Reading an antibody interface with an Elizabethkingia protein

The target is an HTH araC/xylS-type domain-containing protein from Elizabethkingia, possibly just one domain of it.

Target sequence: MSKTSGLNKYKLKKGFKQLYGMSMTSYLQNLRMSKAKELLQDTDKTISEIAYELGFSHSQHFHRAFKMTFDTVPSVFKKNDR

Starting antibody Fv: VH: QVQLQQSGPELVRPGASVKMSCKASGYTFTDYNMHWVKQRPGQALEWIGMIFAEDGYTTLNQKFRGKATLNVDKSSNTAYMQLSSLTSEDSAVYYCARLFPIKSYWGQGTTLTVSS VL: DIQMTQSPASLSASVGETVTITCRASENINNYLTWYQQKQGKSPQLLVYNANSLAEGVPSRFSGSGSGTQFSLKINSLQPEDFGGYFCQHLFSRPRTFGGGTKLEVK

Co-folded model of the target and the binder:
Amino acid sequence: MSKTSGLNKYKLKKGFKQLYGMSMTSYLQNLRMSKAKELLQDTDKTISEIAYELGFSHSQHFHRAFKMTFDTVPSVFKKNDR
Amino acid sequence: QVQLQQSGPELVRPGASVKMSCKASGYTFTDYNMHWVKQRPGQALEWIGMIFAEDGYTTLNQKFRGKATLNVDKSSNTAYMQLSSLTSEDSAVYYCARLFPIKSYWGQGTTLTVSS
Amino acid sequence: DIQMTQSPASLSASVGETVTITCRASENINNYLTWYQQKQGKSPQLLVYNANSLAEGVPSRFSGSGSGTQFSLKINSLQPEDFGGYFCQHLFSRPRTFGGGTKLEVK
Repeated sequence: MSKTSGLNKYKLKKGFKQLYGMSMTSYLQNLRMSKAKELLQDTDKTISEIAYELGFSHSQHFHRAFKMTFDTVPSVFKKNDR
Repeated sequence: QVQLQQSGPELVRPGASVKMSCKASGYTFTDYNMHWVKQRPGQALEWIGMIFAEDGYTTLNQKFRGKATLNVDKSSNTAYMQLSSLTSEDSAVYYCARLFPIKSYWGQGTTLTVSS
Repeated sequence: DIQMTQSPASLSASVGETVTITCRASENINNYLTWYQQKQGKSPQLLVYNANSLAEGVPSRFSGSGSGTQFSLKINSLQPEDFGGYFCQHLFSRPRTFGGGTKLEVK
């Protein structure tokens, strides 16, 4: 009933790494963080709104992922004012 | 202006431990990660790890697990690195750095000499 | 871990020449590549971030290029103050691995 989903996941991950040169997890996280930076700089959305829009269930997880990627907090990017 | 002021040179014997400091000024300390970097004489830079200044969460290069311990003291805007079980391979200059996003700031380096 | 292969390890050139230093990443790091200059006895100084953006105060004779796994630092019309060490580092993932460095020496 569920036995083929594990094998399909393995094949998808292997093929993705061969094609893109990085894991699917890394690729998706970088896309989310790049979009987060864009939203912080280009819109008036709150940090919580951005986290939710990008699929984070908790703001705390978004903050940690952002700091892992950009070495600073999201609010530093929102203070880019004129 | 951002400054990272590191503690002075250390001369220690093999087997000892040493703790060095990096005092930050000119920015909100808890807003940025602090990185630590090793450089042996005439050799490349080697990333040791980083610490989130806000909550102390640490990520280490696997090569330095059991060797380096990172800490912060938010009240004094100071990051610390302790190196244990020192050998001659630990003789190097050690830098603290605030990296990314668009600027980097480096301390002046702490020279560690491990000598019998 | 992502390995950064920097070349050449050492390079001799004259003032006024143009040189190119390369870094290759073992995995795709998008544009998260940084270039530093390090004069002997000094801490590193940022030259280029995000592969191709010059840091504040860096002369325009420096330029970075590349994305994915292949990156270059080009120095046009070398000046006497340009001789020293050059390193790349990726900021894509952990560990934040450095390249092996390039020593640029006067010929």

H: and L: mark the antibody's heavy and light chains, each numbered sequentially, and unprefixed residues are the target's. The heavy chain lies across the helix bearing R64, K67 and M68 and the loop from D71 to V73. D71 meets H:N33, H:H35 and L:R96, while the light chain also reaches the region from Y20 to N30.

Every structure and effect described here is computed rather than measured. Each candidate is made from, and compared with, the best design so far, called the reference.

Problem. H:Y57, in CDR-H2, rests against R64 and M68. What follows from Y to S at position 57?

Solution. The candidate ranks lower, and its placement on the target is uncertain. Serine probably offers too little surface to replace the ring.

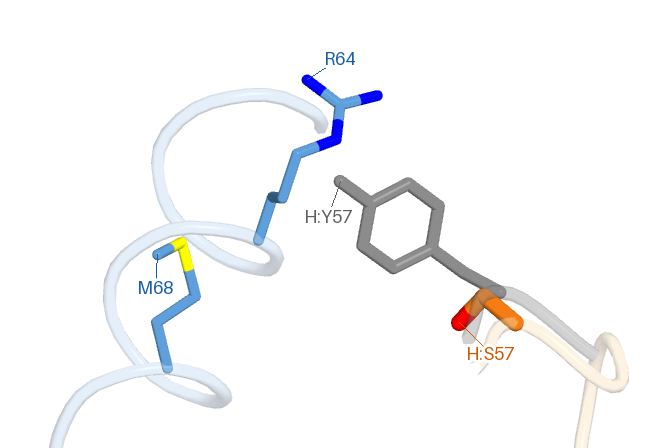
Y to S at position H:57 is shown with target R64 and M68, with the old side chain gray, the new one orange and the target's residues blue. Only one of the repeated predictions is pictured each time, with dashes for its possible hydrogen bonds; some don't hold up in repeat predictions, and the text doesn't count them.

Problem. At the same heavy-chain contact with R64 and M68, how does Y to I at position 57 fare?

Solution. Predicted affinity decreases, and no reliable pose emerges. Hydrophobicity alone seems insufficient, perhaps because isoleucine lacks the ring's reach and flat face.

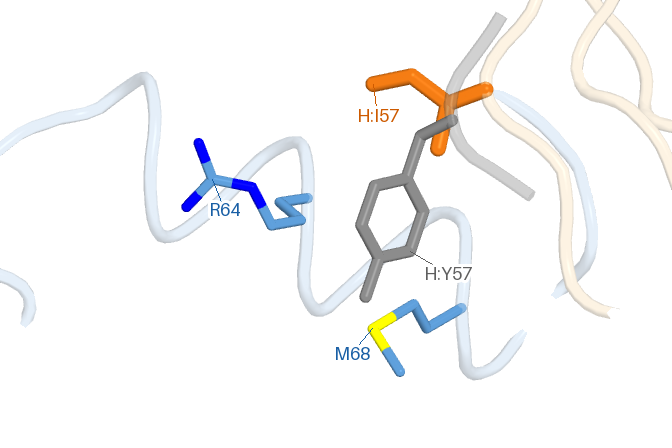
Y to I at position H:57, with target R64 and M68.

Problem. H:H35, in CDR-H1, touches D71 and hydrogen-bonds to it. What does H to Y at position 35 do?

Solution. The edit is predicted to be damaging, and the binding arrangement is unresolved. Tyrosine can donate a hydrogen bond, but its longer side chain may misplace the donor.

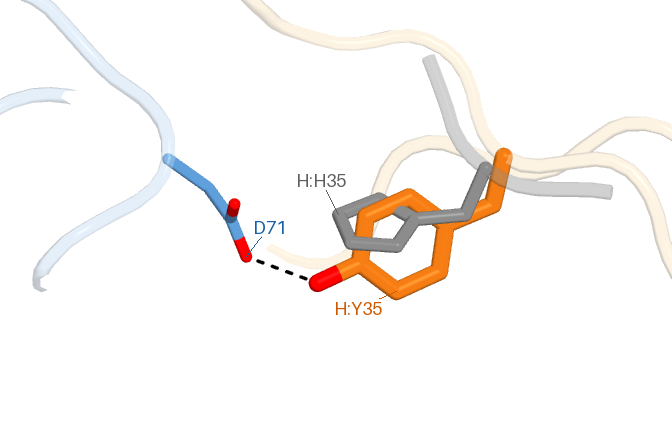
H to Y at position H:35, with target D71.

Problem. L:Y32, in CDR-L1, only grazes N30, S34 and F70. What comes of Y to W at position 32?

Solution. This candidate ranks higher and becomes the reference. L:W32 packs against N30, T69 and F70, plausibly because its larger ring spans a gap. The backbone of L:F92 gains a hydrogen bond to N30, while H:Y32 loses touch with V76.

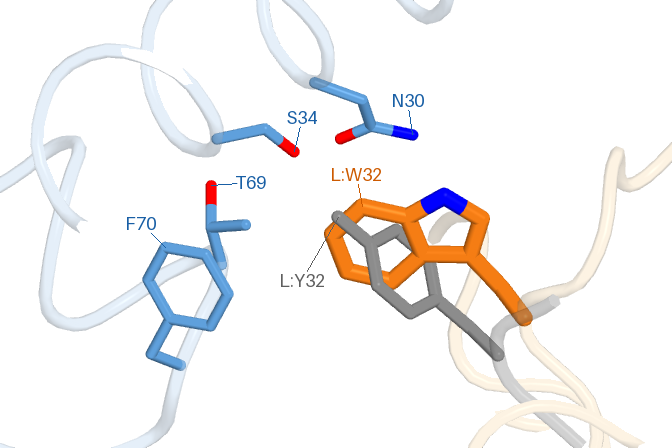
Y to W at position L:32, with target N30, S34, T69 and F70.

Problem. L:W32 now meets N30, T69 and F70. How does W to F at position 32 compare?

Solution. Predicted affinity decreases, so tryptophan stays. Phenylalanine keeps N30 and T69 but misses F70, and the bond from L:F92 to N30 disappears. With tyrosine also ranking below tryptophan, ring size is the likely explanation.

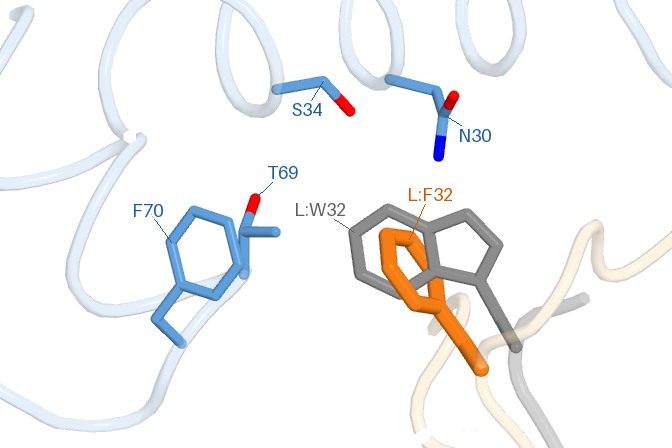
W to F at position L:32, with target N30, S34, T69 and F70.

Problem. Return to H:H35 and its hydrogen bond with D71. What happens with H to N at position 35?

Solution. The candidate ranks far lower, without a dependable pose. Both a larger and a smaller hydrogen-bond donor lose ground here, suggesting that histidine's particular geometry matters.

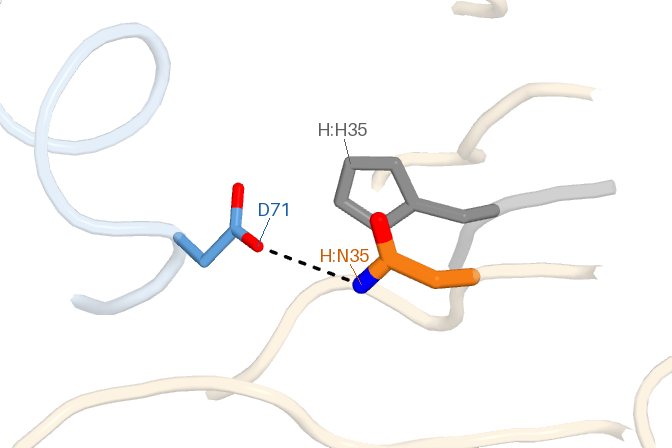
H to N at position H:35, with target D71.

Problem. H:N33 bonds to D71 and the K67 backbone, H:H35 bonds to D71, and H:M50 contacts M68. What results from combining N to K at position 33, H to N at position 35 and M to T at position 50?

Solution. Predicted affinity decreases sharply, and the pose is in doubt. The H:35 edit is very damaging alone in the predictions and could account for this, leaving the other edits' effects unknown.

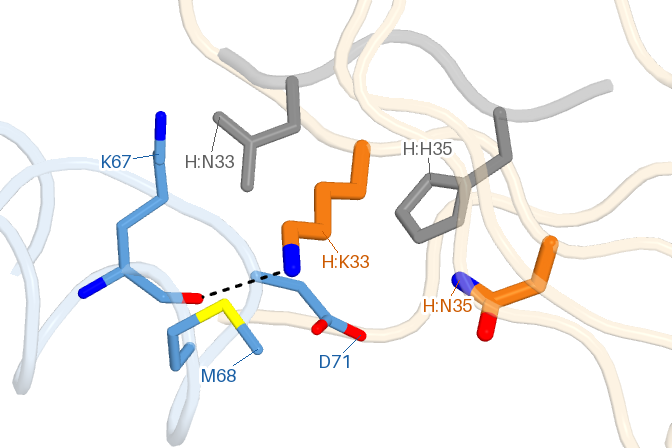
N to K at position H:33 and H to N at position H:35, with target K67, M68 and D71.

Problem. H:N33 links D71 and the K67 backbone. What is the effect of N to S at position 33?

Solution. It ranks lower. Serine keeps only the backbone-to-backbone bond with D71, probably being too short to make asparagine's other bonds. H:F52 and H:D55 lose R64, and H:M50 shifts from M68 to D71. Added packing at V76 and F77 apparently does not compensate.

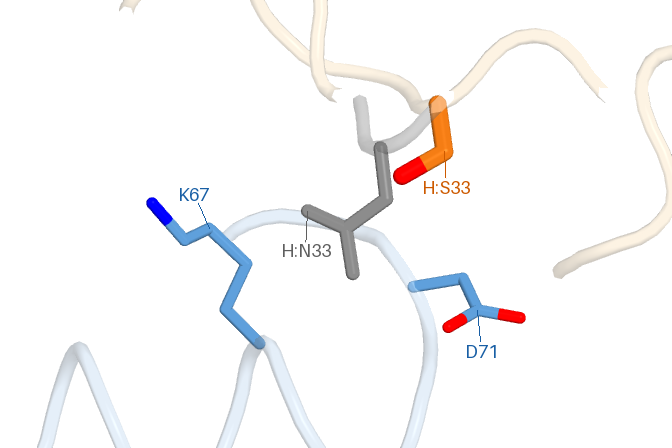
N to S at position H:33, with target K67 and D71.

Problem. H:Y57 still lies against R64 and M68. What about Y to V at position 57?

Solution. The edit is predicted to be severely damaging, with no trustworthy placement. Like serine and isoleucine, valine lacks the aromatic face that probably suits these long target side chains.

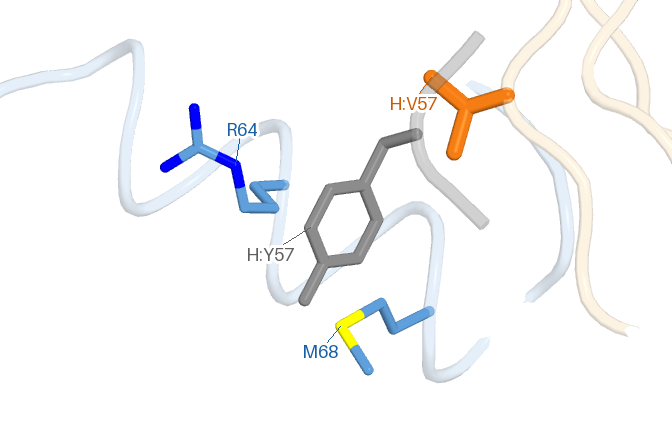
Y to V at position H:57, with target R64 and M68.

Problem. H:D31, in CDR-H1, touches V73 and bonds through its backbone to T72 and V73. How does D to Y at position 31 fare?

Solution. Predicted affinity increases, making this the reference. Tyrosine keeps the backbone bonds and covers V76 as well as V73, a nonpolar patch that likely suits a ring better than a carboxylate. Elsewhere, L:F92 reaches Y27 and L:R96 bonds to the T69 backbone, while L:R94 loses a bond to the M68 backbone.

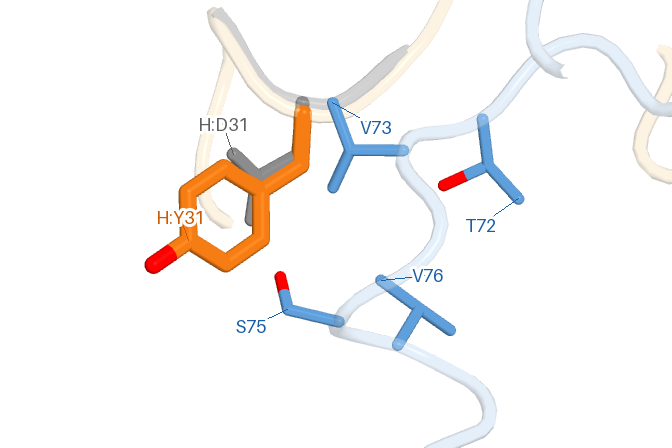
D to Y at position H:31, with target T72, V73, S75 and V76.

Problem. L:N28, in CDR-L1, bonds to the Y20 and G21 backbones and contacts G21 and M22. What follows from N to D at position 28?

Solution. The candidate ranks far lower. Aspartate holds G21 but loses Y20 and M22, and the bonds from L:F92 to N30 and L:R96 to T69 also go. Despite its similar shape, it lacks the amide donor that probably serves the Y20 carbonyl.

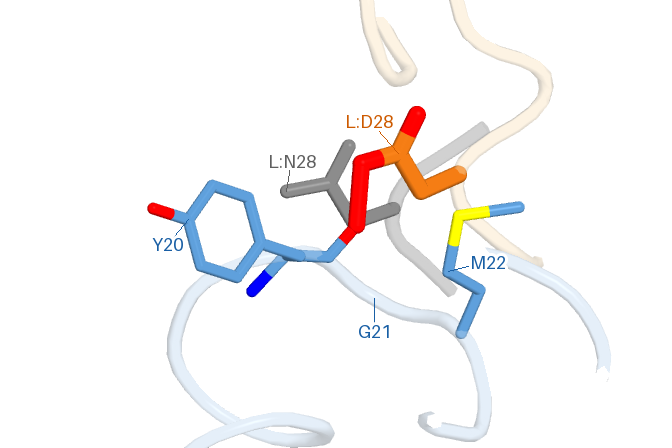
N to D at position L:28, with target Y20, G21 and M22.

Problem. H:F52 packs against R64, K67 and M68, H:E54 forms a salt bridge with K67, and H:F100 touches T72 and F77. What comes of F to S at position 52, E to S at position 54 and F to W at position 100 together?

Solution. A large decrease in affinity is predicted. Both serines hydrogen-bond to K67 and tryptophan adds V76, but the H:52 packing and the salt bridge vanish. Those losses may outweigh the gains, though no edit is tested alone.

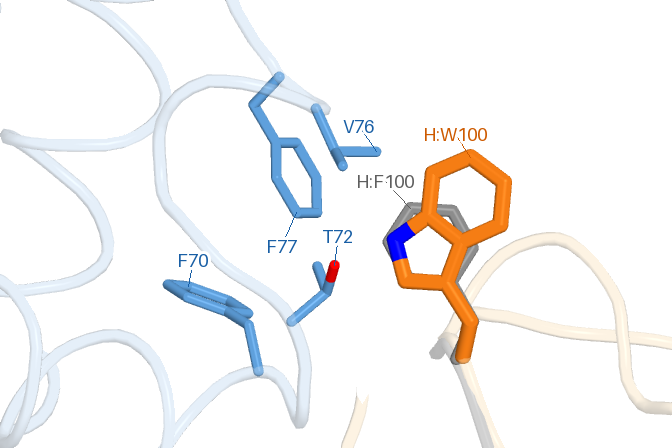
F to W at position H:100, with target F70, T72, V76 and F77.

Problem. H:Y32 touches T72, H:N33 bonds to K67 and D71, and L:N28 holds the stretch from Y20 to M22. What happens with Y to P at position H:32, N to D at position H:33 and N to R at position L:28?

Solution. This combination ranks far lower and has no credible pose. Aspartate could repel D71, proline could distort the loop, and arginine could fit poorly beside Y20, but their effects cannot be separated.

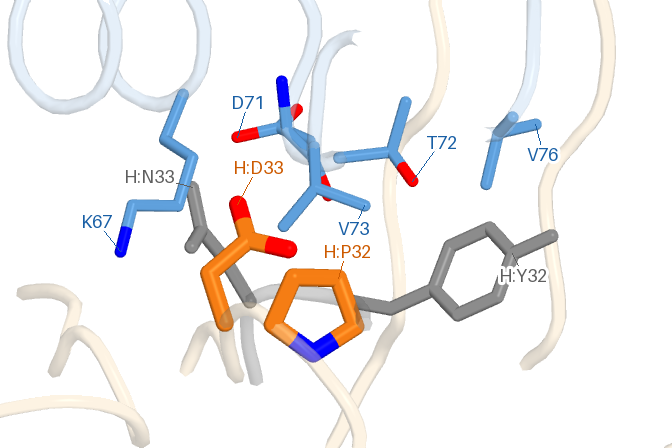
N to D at position H:33 and Y to P at position H:32, laid onto the earlier design's pose, with target K67, D71, T72, V73 and V76.

Problem. H:Y32 contacts T72, while in CDR-L3, L:S93 skims S26 and L:R94 lies against M68. What results from Y to F at position H:32, S to E at position L:93 and R to Y at position L:94?

Solution. The set is predicted to be advantageous and becomes the reference. H:F32 retains T72, L:E93 hydrogen-bonds to S26, and L:Y94 adds a bond to the M68 backbone while keeping the packing. These bonds may outweigh the lost salt bridge between H:D55 and R64, but the credit belongs to the set.

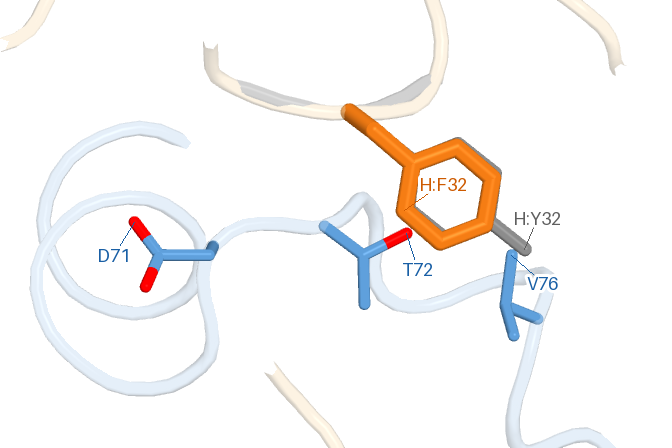
Y to F at position H:32, with target D71, T72 and V76.

Problem. H:P101, in CDR-H3, rests on F77. What does P to I at position 101 do?

Solution. The edit is predicted to be tolerated, with essentially no change in rank, so the reference keeps proline. Isoleucine contacts F70, while H:F100 moves from F70 to T72 and F77. The neighbours seem to trade partners for little net effect.

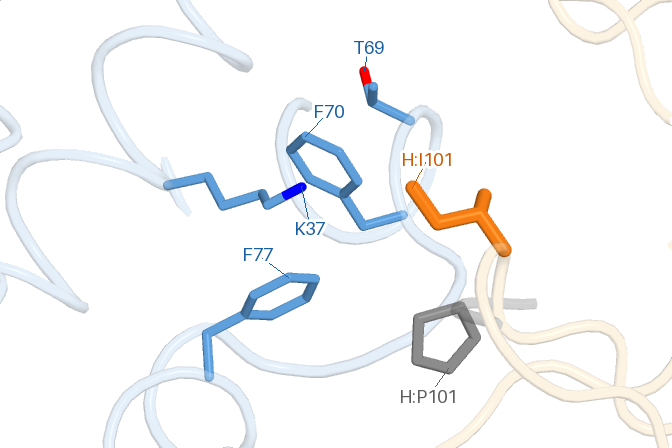
P to I at position H:101, with target K37, T69, F70 and F77.

Problem. H:M50 lightly touches M68 and D71, H:F52 covers R64, K67 and M68, and H:T59 brushes M68. How do M to D at position 50, F to T at position 52 and T to R at position 59 fare together?

Solution. Predicted affinity decreases steeply. H:D50 puts a negative charge near D71, H:T52 retains only K67, and H:R59 remains peripheral. H:Y57 also loses R64. Repulsion and lost packing are plausible causes, though neither is isolated.

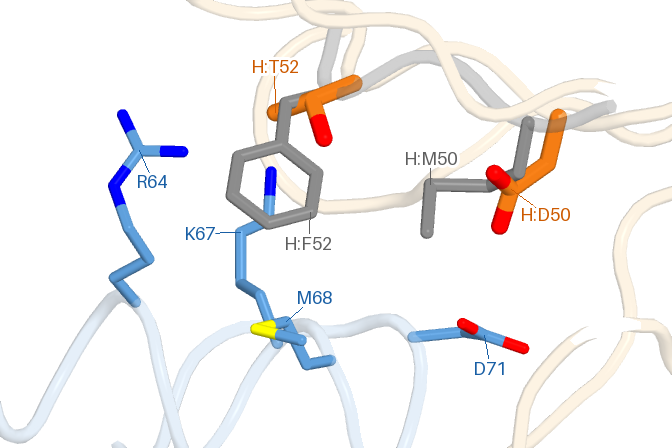
F to T at position H:52 and M to D at position H:50, with target R64, K67, M68 and D71.

The best design overall carries H:Y31, H:F32, L:W32, L:E93 and L:Y94. It ranks far higher than the start, and its interface is predicted with confidence.

Final design: VH: QVQLQQSGPELVRPGASVKMSCKASGYTFTYFNMHWVKQRPGQALEWIGMIFAEDGYTTLNQKFRGKATLNVDKSSNTAYMQLSSLTSEDSAVYYCARLFPIKSYWGQGTTLTVSS VL: DIQMTQSPASLSASVGETVTITCRASENINNWLTWYQQKQGKSPQLLVYNANSLAEGVPSRFSGSGSGTQFSLKINSLQPEDFGGYFCQHLFEYPRTFGGGTKLEVK

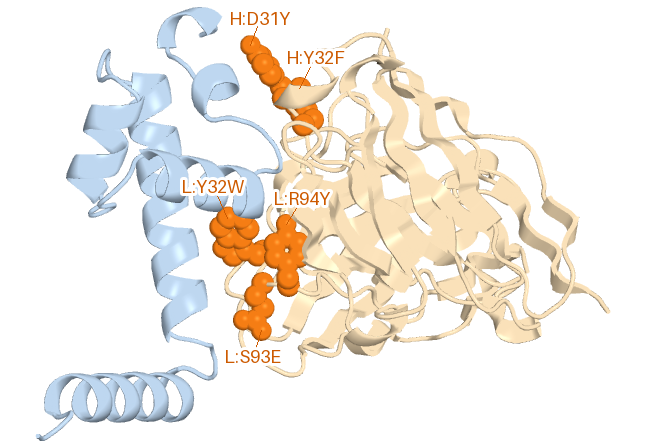
The whole final complex, with the target pale blue, the binder pale orange and side chains that differ from the start as orange spheres.

The predictions favor a polar core around D71, made of asparagine at H:33, histidine at H:35 and the salt bridge from L:R96, which is never edited. They also favor asparagine at L:28, facing the Y20 backbone.

Around these anchors they favor aromatic side chains: tyrosine at H:57 against R64, tyrosine at H:31 over V73 and V76, and tryptophan at L:32 reaching N30, T69 and F70. Phenylalanine at H:52, and the bonds from L:E93 and L:Y94 to S26 and M68, are supported only by combined edits. H:101 accepts proline or isoleucine.

The predictions argue against small or aliphatic replacements at H:57, a smaller ring at L:32, resizing the hydrogen-bond donors at H:33 and H:35, aspartate at L:28 and, more tentatively, negative charge beside D71.